Designing a minibinder against a bacterial excisionase family DNA binding protein

Target sequence: MALTPTKPDPYWVTINQAANVARCHANTIRNLIASGQLPASRIGSRIIRIDKNDLDALFTPVVGGEFSVWNR

Starting binder sequence: SKLMEIATHVLILLRLIYRLAKSPKGVKVAEDLANDAEHNAKEAEAILKASGGSSSEAKEIVKIAKEKAKEGRQIVKDAKKRFANS

Predicted starting complex, target first:
């Protein structure tokens, strides 16, 4: 009955696509990758892809607290 | 809904700023995030102004976004001062 929890299939996005989704400048995304905060895959020296699932996990909404104010 | 989405992102960025401002490496990224939060708060304010500044709910959402973006900037400033002496 129990399904083994697994990471969802990757959904690869570019740095610019990630920046748009996260409402950040592309340089913020690059620096999150460089600092080890955001995983990324590199294909050769020039091509970087980000799994959107990792992006979403990093930019998870605040639970409780301030968000509860928005809900009244 | 657009204002709520933008304000939500400002809160997300603020959470990241808090988390990252605890180390010298993290402060550098936290500054980028603070810049991004301020940009989002300005976008929200522009949307409110374009709508004629209509509802008290919309005004409050934008007020919170601006306040949280300012909070993020302050966290970065304080952290830079803290680590500059280390």
């Amino acid at each position: 009955m129990a399904l083994t929890p697994t990471k969802p299939d990757p959904y690869w996005v570019t740095i610019n696509q990630a920046a748009n989704v996260a409402r950040c400048h592309a340089n913020t995304i690059r620096n999150l990758i460089a600092s080890g905060q955001l995983p990324a895959s590199r294909i050769g020296s020039r091509i970087i892809r980000i799994d959107k699932n990792d992006l979403d996990a990093l930019f998870t909404p605040v639970v409780g607290g301030e968000f509860s104010v928005w809900n009244r | 809904s657009k204002l709520m989405e933008i304000a939500t992102h400002v809160l997300i960025l603020l959470r990241l700023i808090y988390r990252l401002a605890k180390s010298p490496k993290g402060v550098k990224v936290a500054e980028d995030l603070a810049n991004d939060a301020e940009h989002n708060a300005k976008e929200a304010e522009a949307i409110l102004k374009a709508s004629g500044g209509s509802s008290s709910e919309a005004k409050e959402i934008v007020k919170i976004a601006k306040e949280k973006a300012k909070e993020g900037r302050q966290i970065v400033k304080d952290a830079k001062k803290r680590f500059a002496n280390s």

All structures and outcomes here are computed, and none rests on a binding measurement.

What does L33→I do in the binder's second helix? It is predicted to be neutral, so the starting design remains the current lead. L33 rests against target T28, while isoleucine only grazes it, which suggests that a snug fit here is not essential.

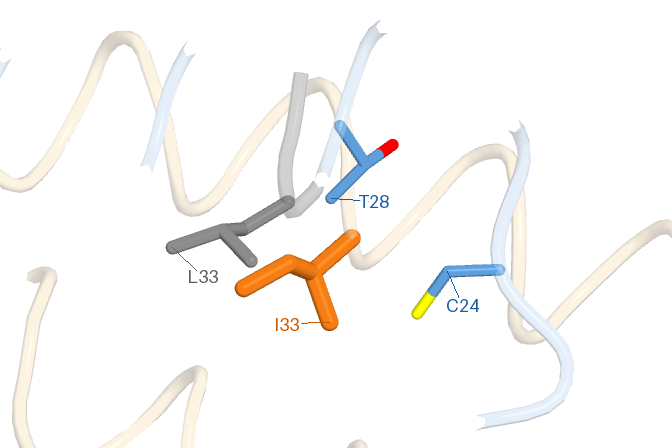
L33→I near target C24 and T28, with the old side chain gray, the new one orange and target residues blue. Each close-up shows one of several predicted models, with close polar atoms joined by dashes; the text counts only contacts that most of the models share.

How does V29→A fare in the same helix? It comes out behind in the prediction. V29 lies against target N31 and L32, and the smaller alanine may supply too little nonpolar surface in this design. The mutant cannot be placed reliably on the target, so its contacts are unknown.

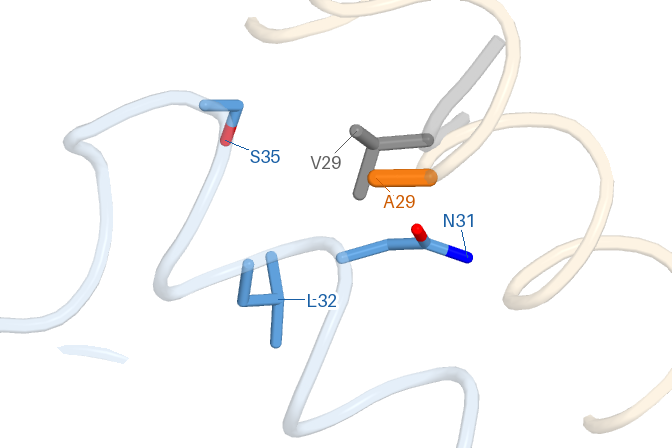
V29→A beside target N31, L32 and S35.

What about E43→N, farther along the second helix? This substitution is predicted to be deleterious. E43 forms a salt bridge with target R23, which a shorter, uncharged asparagine cannot reproduce. That is the likely cost, although the mutant's modelled position is uncertain.

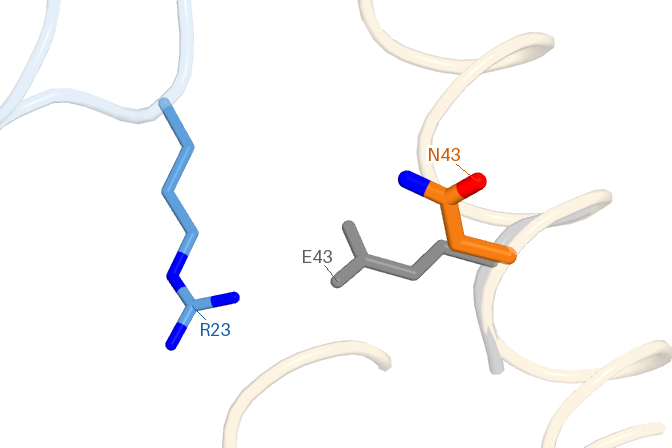
E43→N with target R23.

What happens with L33→I + K68→V, in the second and third helices? The pair is predicted to be neutral and is not kept. This time I33 sits against target T28, and binder position 68 has no lasting target contact as lysine or valine. Elsewhere, binder K25 meets target S35 and binder N40 leans on target R23, while binder I61 leaves target W70.

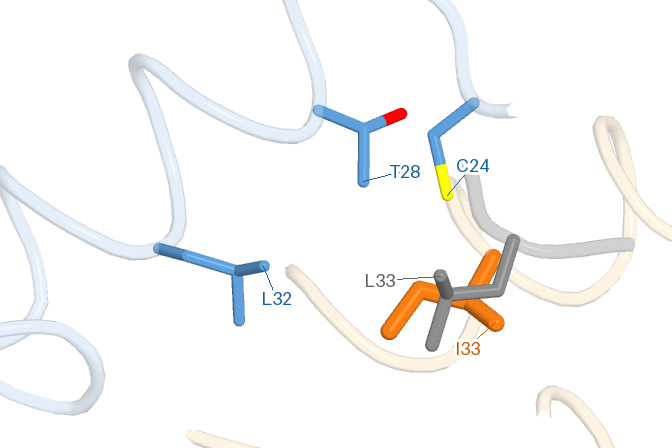
L33→I among target C24, T28 and L32.

How does the first helix take I6→Q? The mutant comes out behind in the prediction. I6 only brushes target R23, and no dependable complex emerges with glutamine, so the contacts do not explain the loss.

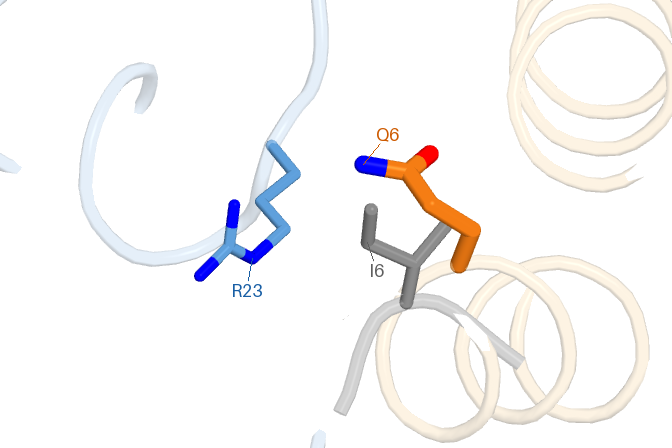
I6→Q near target R23.

What is the effect of R15→Y + L16→E in the first helix? The pair is predicted to be strongly deleterious and leaves the binder's placement unresolved. R15 lies along target V62, and L16 covers target L58 and F59. Putting a charge against that hydrophobic patch is plausibly costly, but the effect of the tyrosine cannot be separated from it.

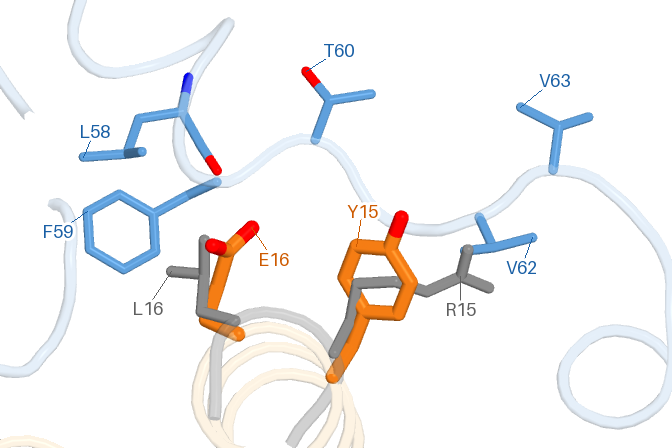
R15→Y + L16→E near target L58, F59, T60 and V62.

How does D36→E + N40→Q, which lengthens both side chains, turn out? It comes out far behind in the prediction, without a trustworthy bound structure. D36 touches target C24 and hydrogen bonds to target T28 and the H25 backbone, while N40 bonds to target R23, including its backbone. Hydrogen bonds need precise spacing, so an extra methylene at either position could upset them.

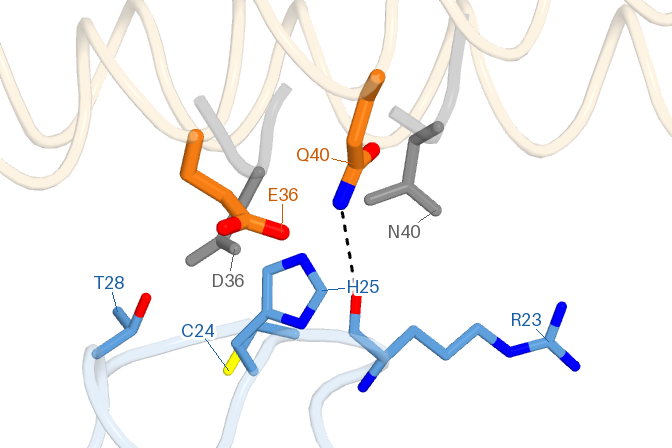
D36→E + N40→Q facing target R23, C24, H25 and T28.

And R15→L + D36→E? This mutant is also predicted to be strongly deleterious. R15 had rested on target V62 and D36 had bonded to target H25 and T28, but their replacements cannot be located with confidence. Suspicion falls on the recurring D36→E, though R15 has likewise been replaced in two heavy losses, and neither change is tested alone.

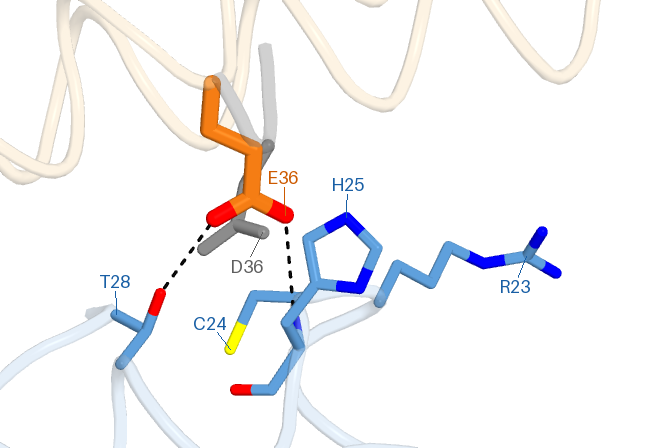
D36→E beside target R23, C24, H25 and T28.

What does I6→D do in the first helix? It is predicted to be deleterious. Aspartate could in principle attract target R23, which I6 grazes, but no clear binding arrangement results. With glutamine also behind, this position may prefer a nonpolar residue, perhaps for the sake of the binder's own fold.

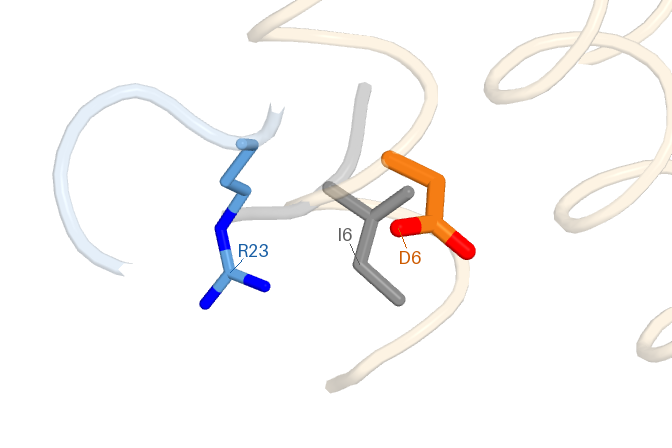
I6→D near target R23.

How does L11→I, in the same helix, compare? It is predicted to be neutral and is not adopted. L11 contacts target E66, F67 and W70, whereas I11 contacts F67 and V69, and binder A7 and I61 also lose touch with W70. This largely hydrophobic end of the target seems to accept more than one packing arrangement.

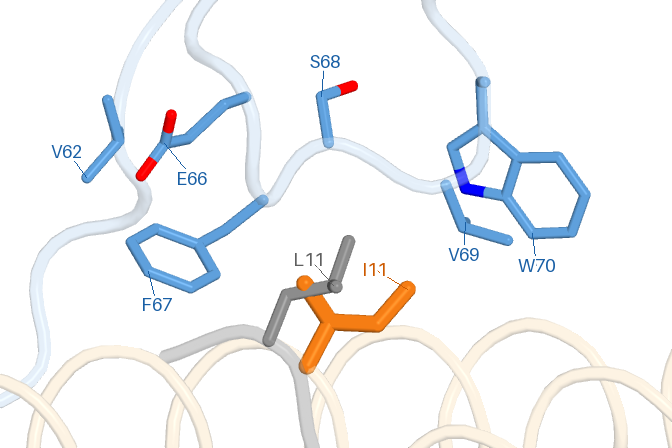
L11→I among target E66, F67, V69 and W70.

What comes of N40→D + I61→Y, in the second and third helices? The mutant is level with the current lead in the prediction and is set aside. Despite its complementary charge, D40 only skims target R23, giving up the hydrogen bonds of N40. Y61 does not keep the contact of I61 with target W70, and binder M4 and A7 lose theirs too. A new hydrogen bond from binder H9 to the target A22 backbone may partly compensate.

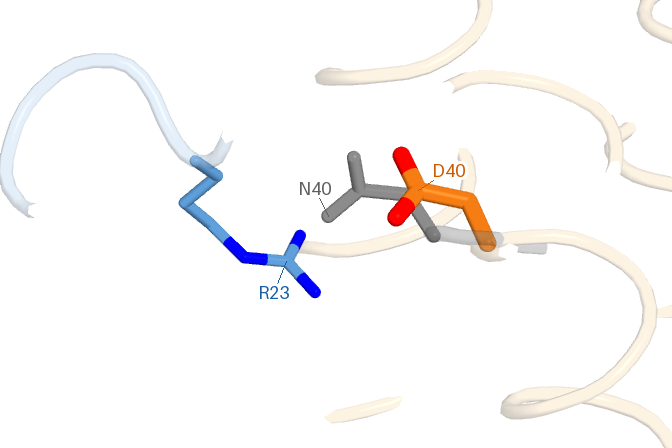
N40→D next to target R23.

What about T8→I + D32→N, in the first and second helices? Together they are predicted to be strongly deleterious. T8 sits against target F67, while D32 touches target T28 and hydrogen bonds to target N31. Removing the hydroxyl or the charge could be responsible, but the modelled complex is too uncertain to tell.

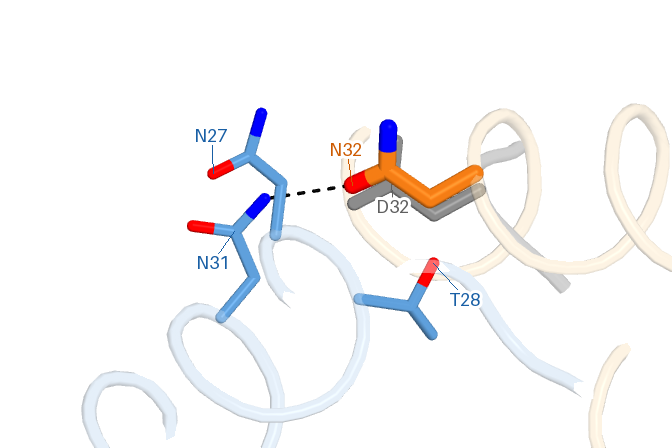
D32→N near target N27, T28 and N31.

What does the charge reversal E57→K do in the third helix? It is predicted to be beneficial, and the mutant becomes the current lead. Neither residue makes a persistent target contact, but a salt bridge appears between binder R15 and target E66. The benefit is presumably indirect, perhaps through the binder's overall charge or a small shift in its helices.

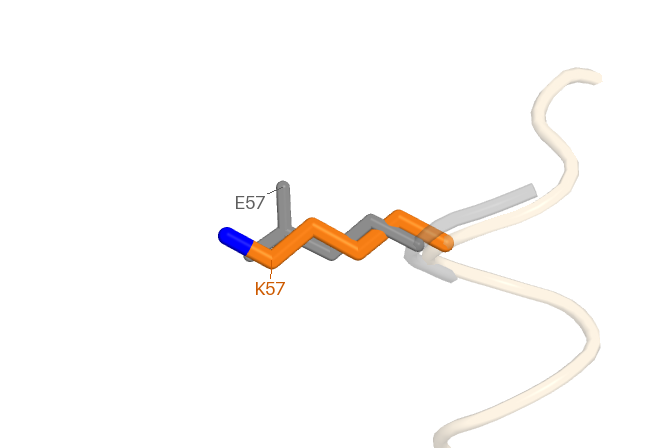
E57→K, with no target residue close enough to be drawn.

How does V29→H fare in the second helix? It comes out far behind in the prediction. Valine contacts target N31 and L32, but histidine lies against A34 and S35 instead. Binder E5 gains a salt bridge with target R23, yet binder I6 loses R23, L13 loses target F59, and R15 loses a hydrogen bond to the target T60 backbone. The bulkier, more polar ring seems to displace the binder.

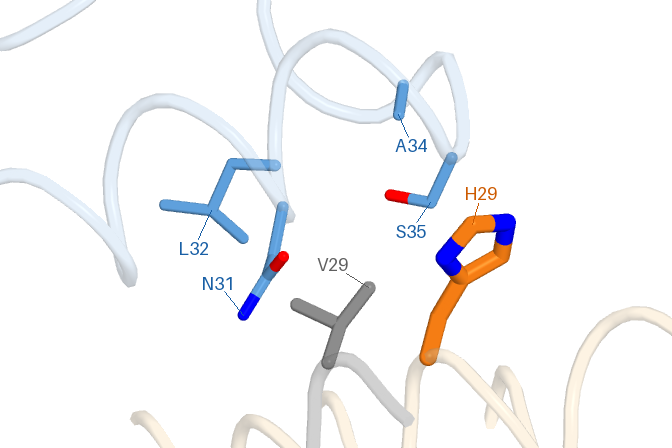
V29→H among target N31, L32, A34 and S35.

What is the outcome of H9→Y in the first helix? The substitution is predicted to be beneficial and joins E57→K in the current lead. Tyrosine keeps the contacts of histidine with target A22 and R23 and adds a hydrogen bond to the target V21 backbone. Its longer reach and terminal hydroxyl probably suit this site, where a helix gives way to a loop.

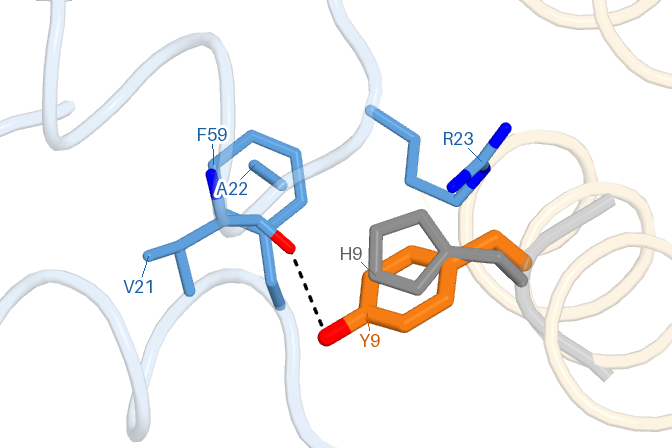
H9→Y beside target V21, A22, R23 and F59.

How does V29→A behave in this updated lead? It is predicted to be strongly deleterious. As before, trimming the valine that meets target N31 and L32 leaves the binder without a well-defined position. The substitutions carried so far do not appear to make up for the smaller side chain.

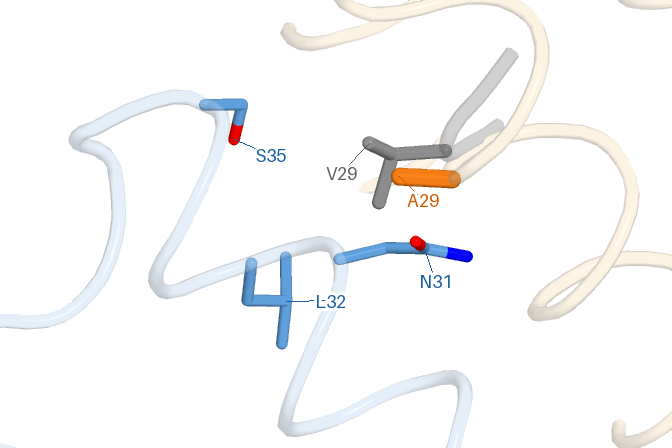
V29→A near target N31, L32 and S35.

What happens with D36→N, a swap of similar size in the second helix? The mutant comes out far behind in the prediction. N36 bonds to the target R23 backbone, abandoning the contacts of aspartate with target C24, H25 and T28. Binder Y9 gains backbone hydrogen bonds to target A22 and R23, but binder L13 leaves target F59 and L33 leaves T28. The carboxylate probably matters because it accepts hydrogen bonds on both oxygens, and its charge suits the start of the target helix around T28.

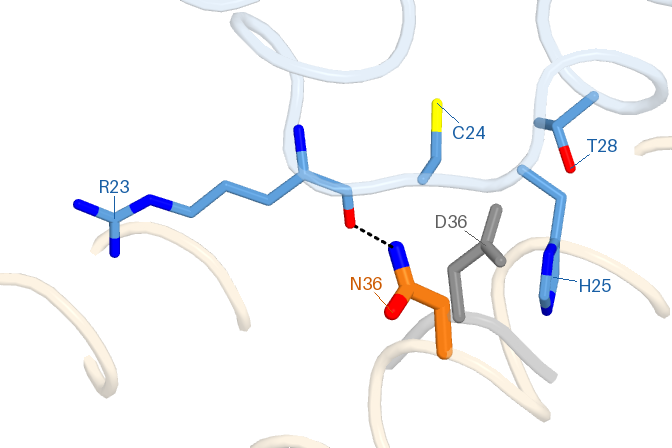
D36→N facing target R23, C24, H25 and T28.

What does N85→H do near the binder's C-terminus? It is predicted to be neutral, and the current lead stands. Neither side chain engages the target consistently, which fits the lack of effect.

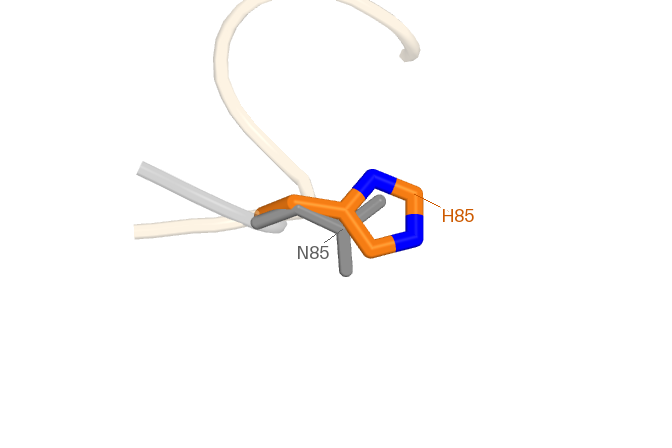
N85→H, with no target residue near enough to show.

How does L13→H + V29→A, in the first and second helices, turn out? It comes out ahead in the prediction and becomes the current lead. H13 keeps the contact of leucine with target F59, adds one with target R23 and hydrogen bonds to the target A22 backbone. A29 now touches target N31 and L32, as valine did. Binder L20 gains target L32, L11 gains V69 and I12 gains E66, while L16 lets go of L58. Because V29→A alone was far behind on the same lead, L13→H accounts for the recovery, perhaps by seating the binder so that alanine suffices. Whether alanine is better than valine alongside H13 is untested.

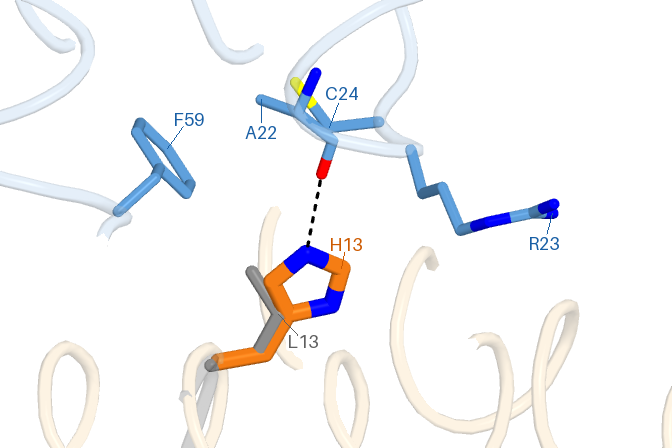
L13→H among target A22, R23, C24 and F59.

The best design overall carries H9→Y + L13→H + V29→A + E57→K. It comes out far ahead of the start in the prediction, with a confidently modelled interface.

Final binder sequence: SKLMEIATYVLIHLRLIYRLAKSPKGVKAAEDLANDAEHNAKEAEAILKASGGSSSKAKEIVKIAKEKAKEGRQIVKDAKKRFANS

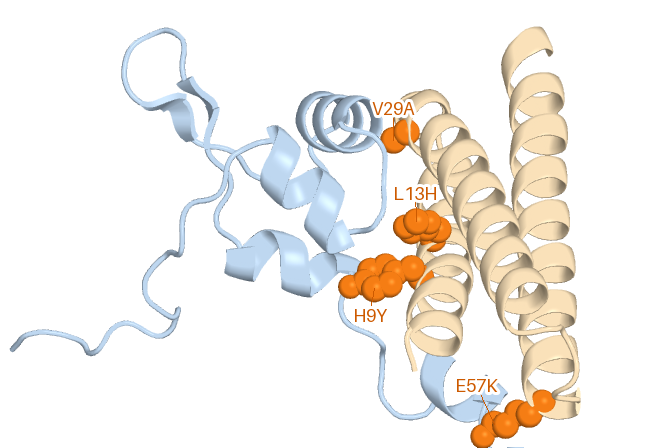
The final complex, with the target pale blue, the binder pale orange and the side chains that differ from the start as orange spheres.

The predictions favor precise polar contacts along target V21 to N31. That means rings able to pack and hydrogen bond to the backbone at binder positions 9 and 13, aspartate at 36 for target H25 and T28, and glutamate at 43 for target R23. Binder D32 and N40 add hydrogen bonds, though neither was changed alone and N40→D was tolerated in a pair.

Elsewhere the favored design is mostly nonpolar, with binder I12 and L16 on target F59, L20 on target L32, and M4, A7, L11, I61 and I64 around target W70, where the packing has some latitude. Binder R15 pairs with target E66, and lysine is preferred to glutamate at binder position 57. Position 29 is best kept small and nonpolar, with alanine favored only alongside H13.

The predictions argue against asparagine at binder positions 36 and 43, histidine at 29, and glutamine or aspartate at 6. Glutamate at 16 or 36, replacement of R15, and T8→I + D32→N also call for caution, though that evidence comes only from paired substitutions.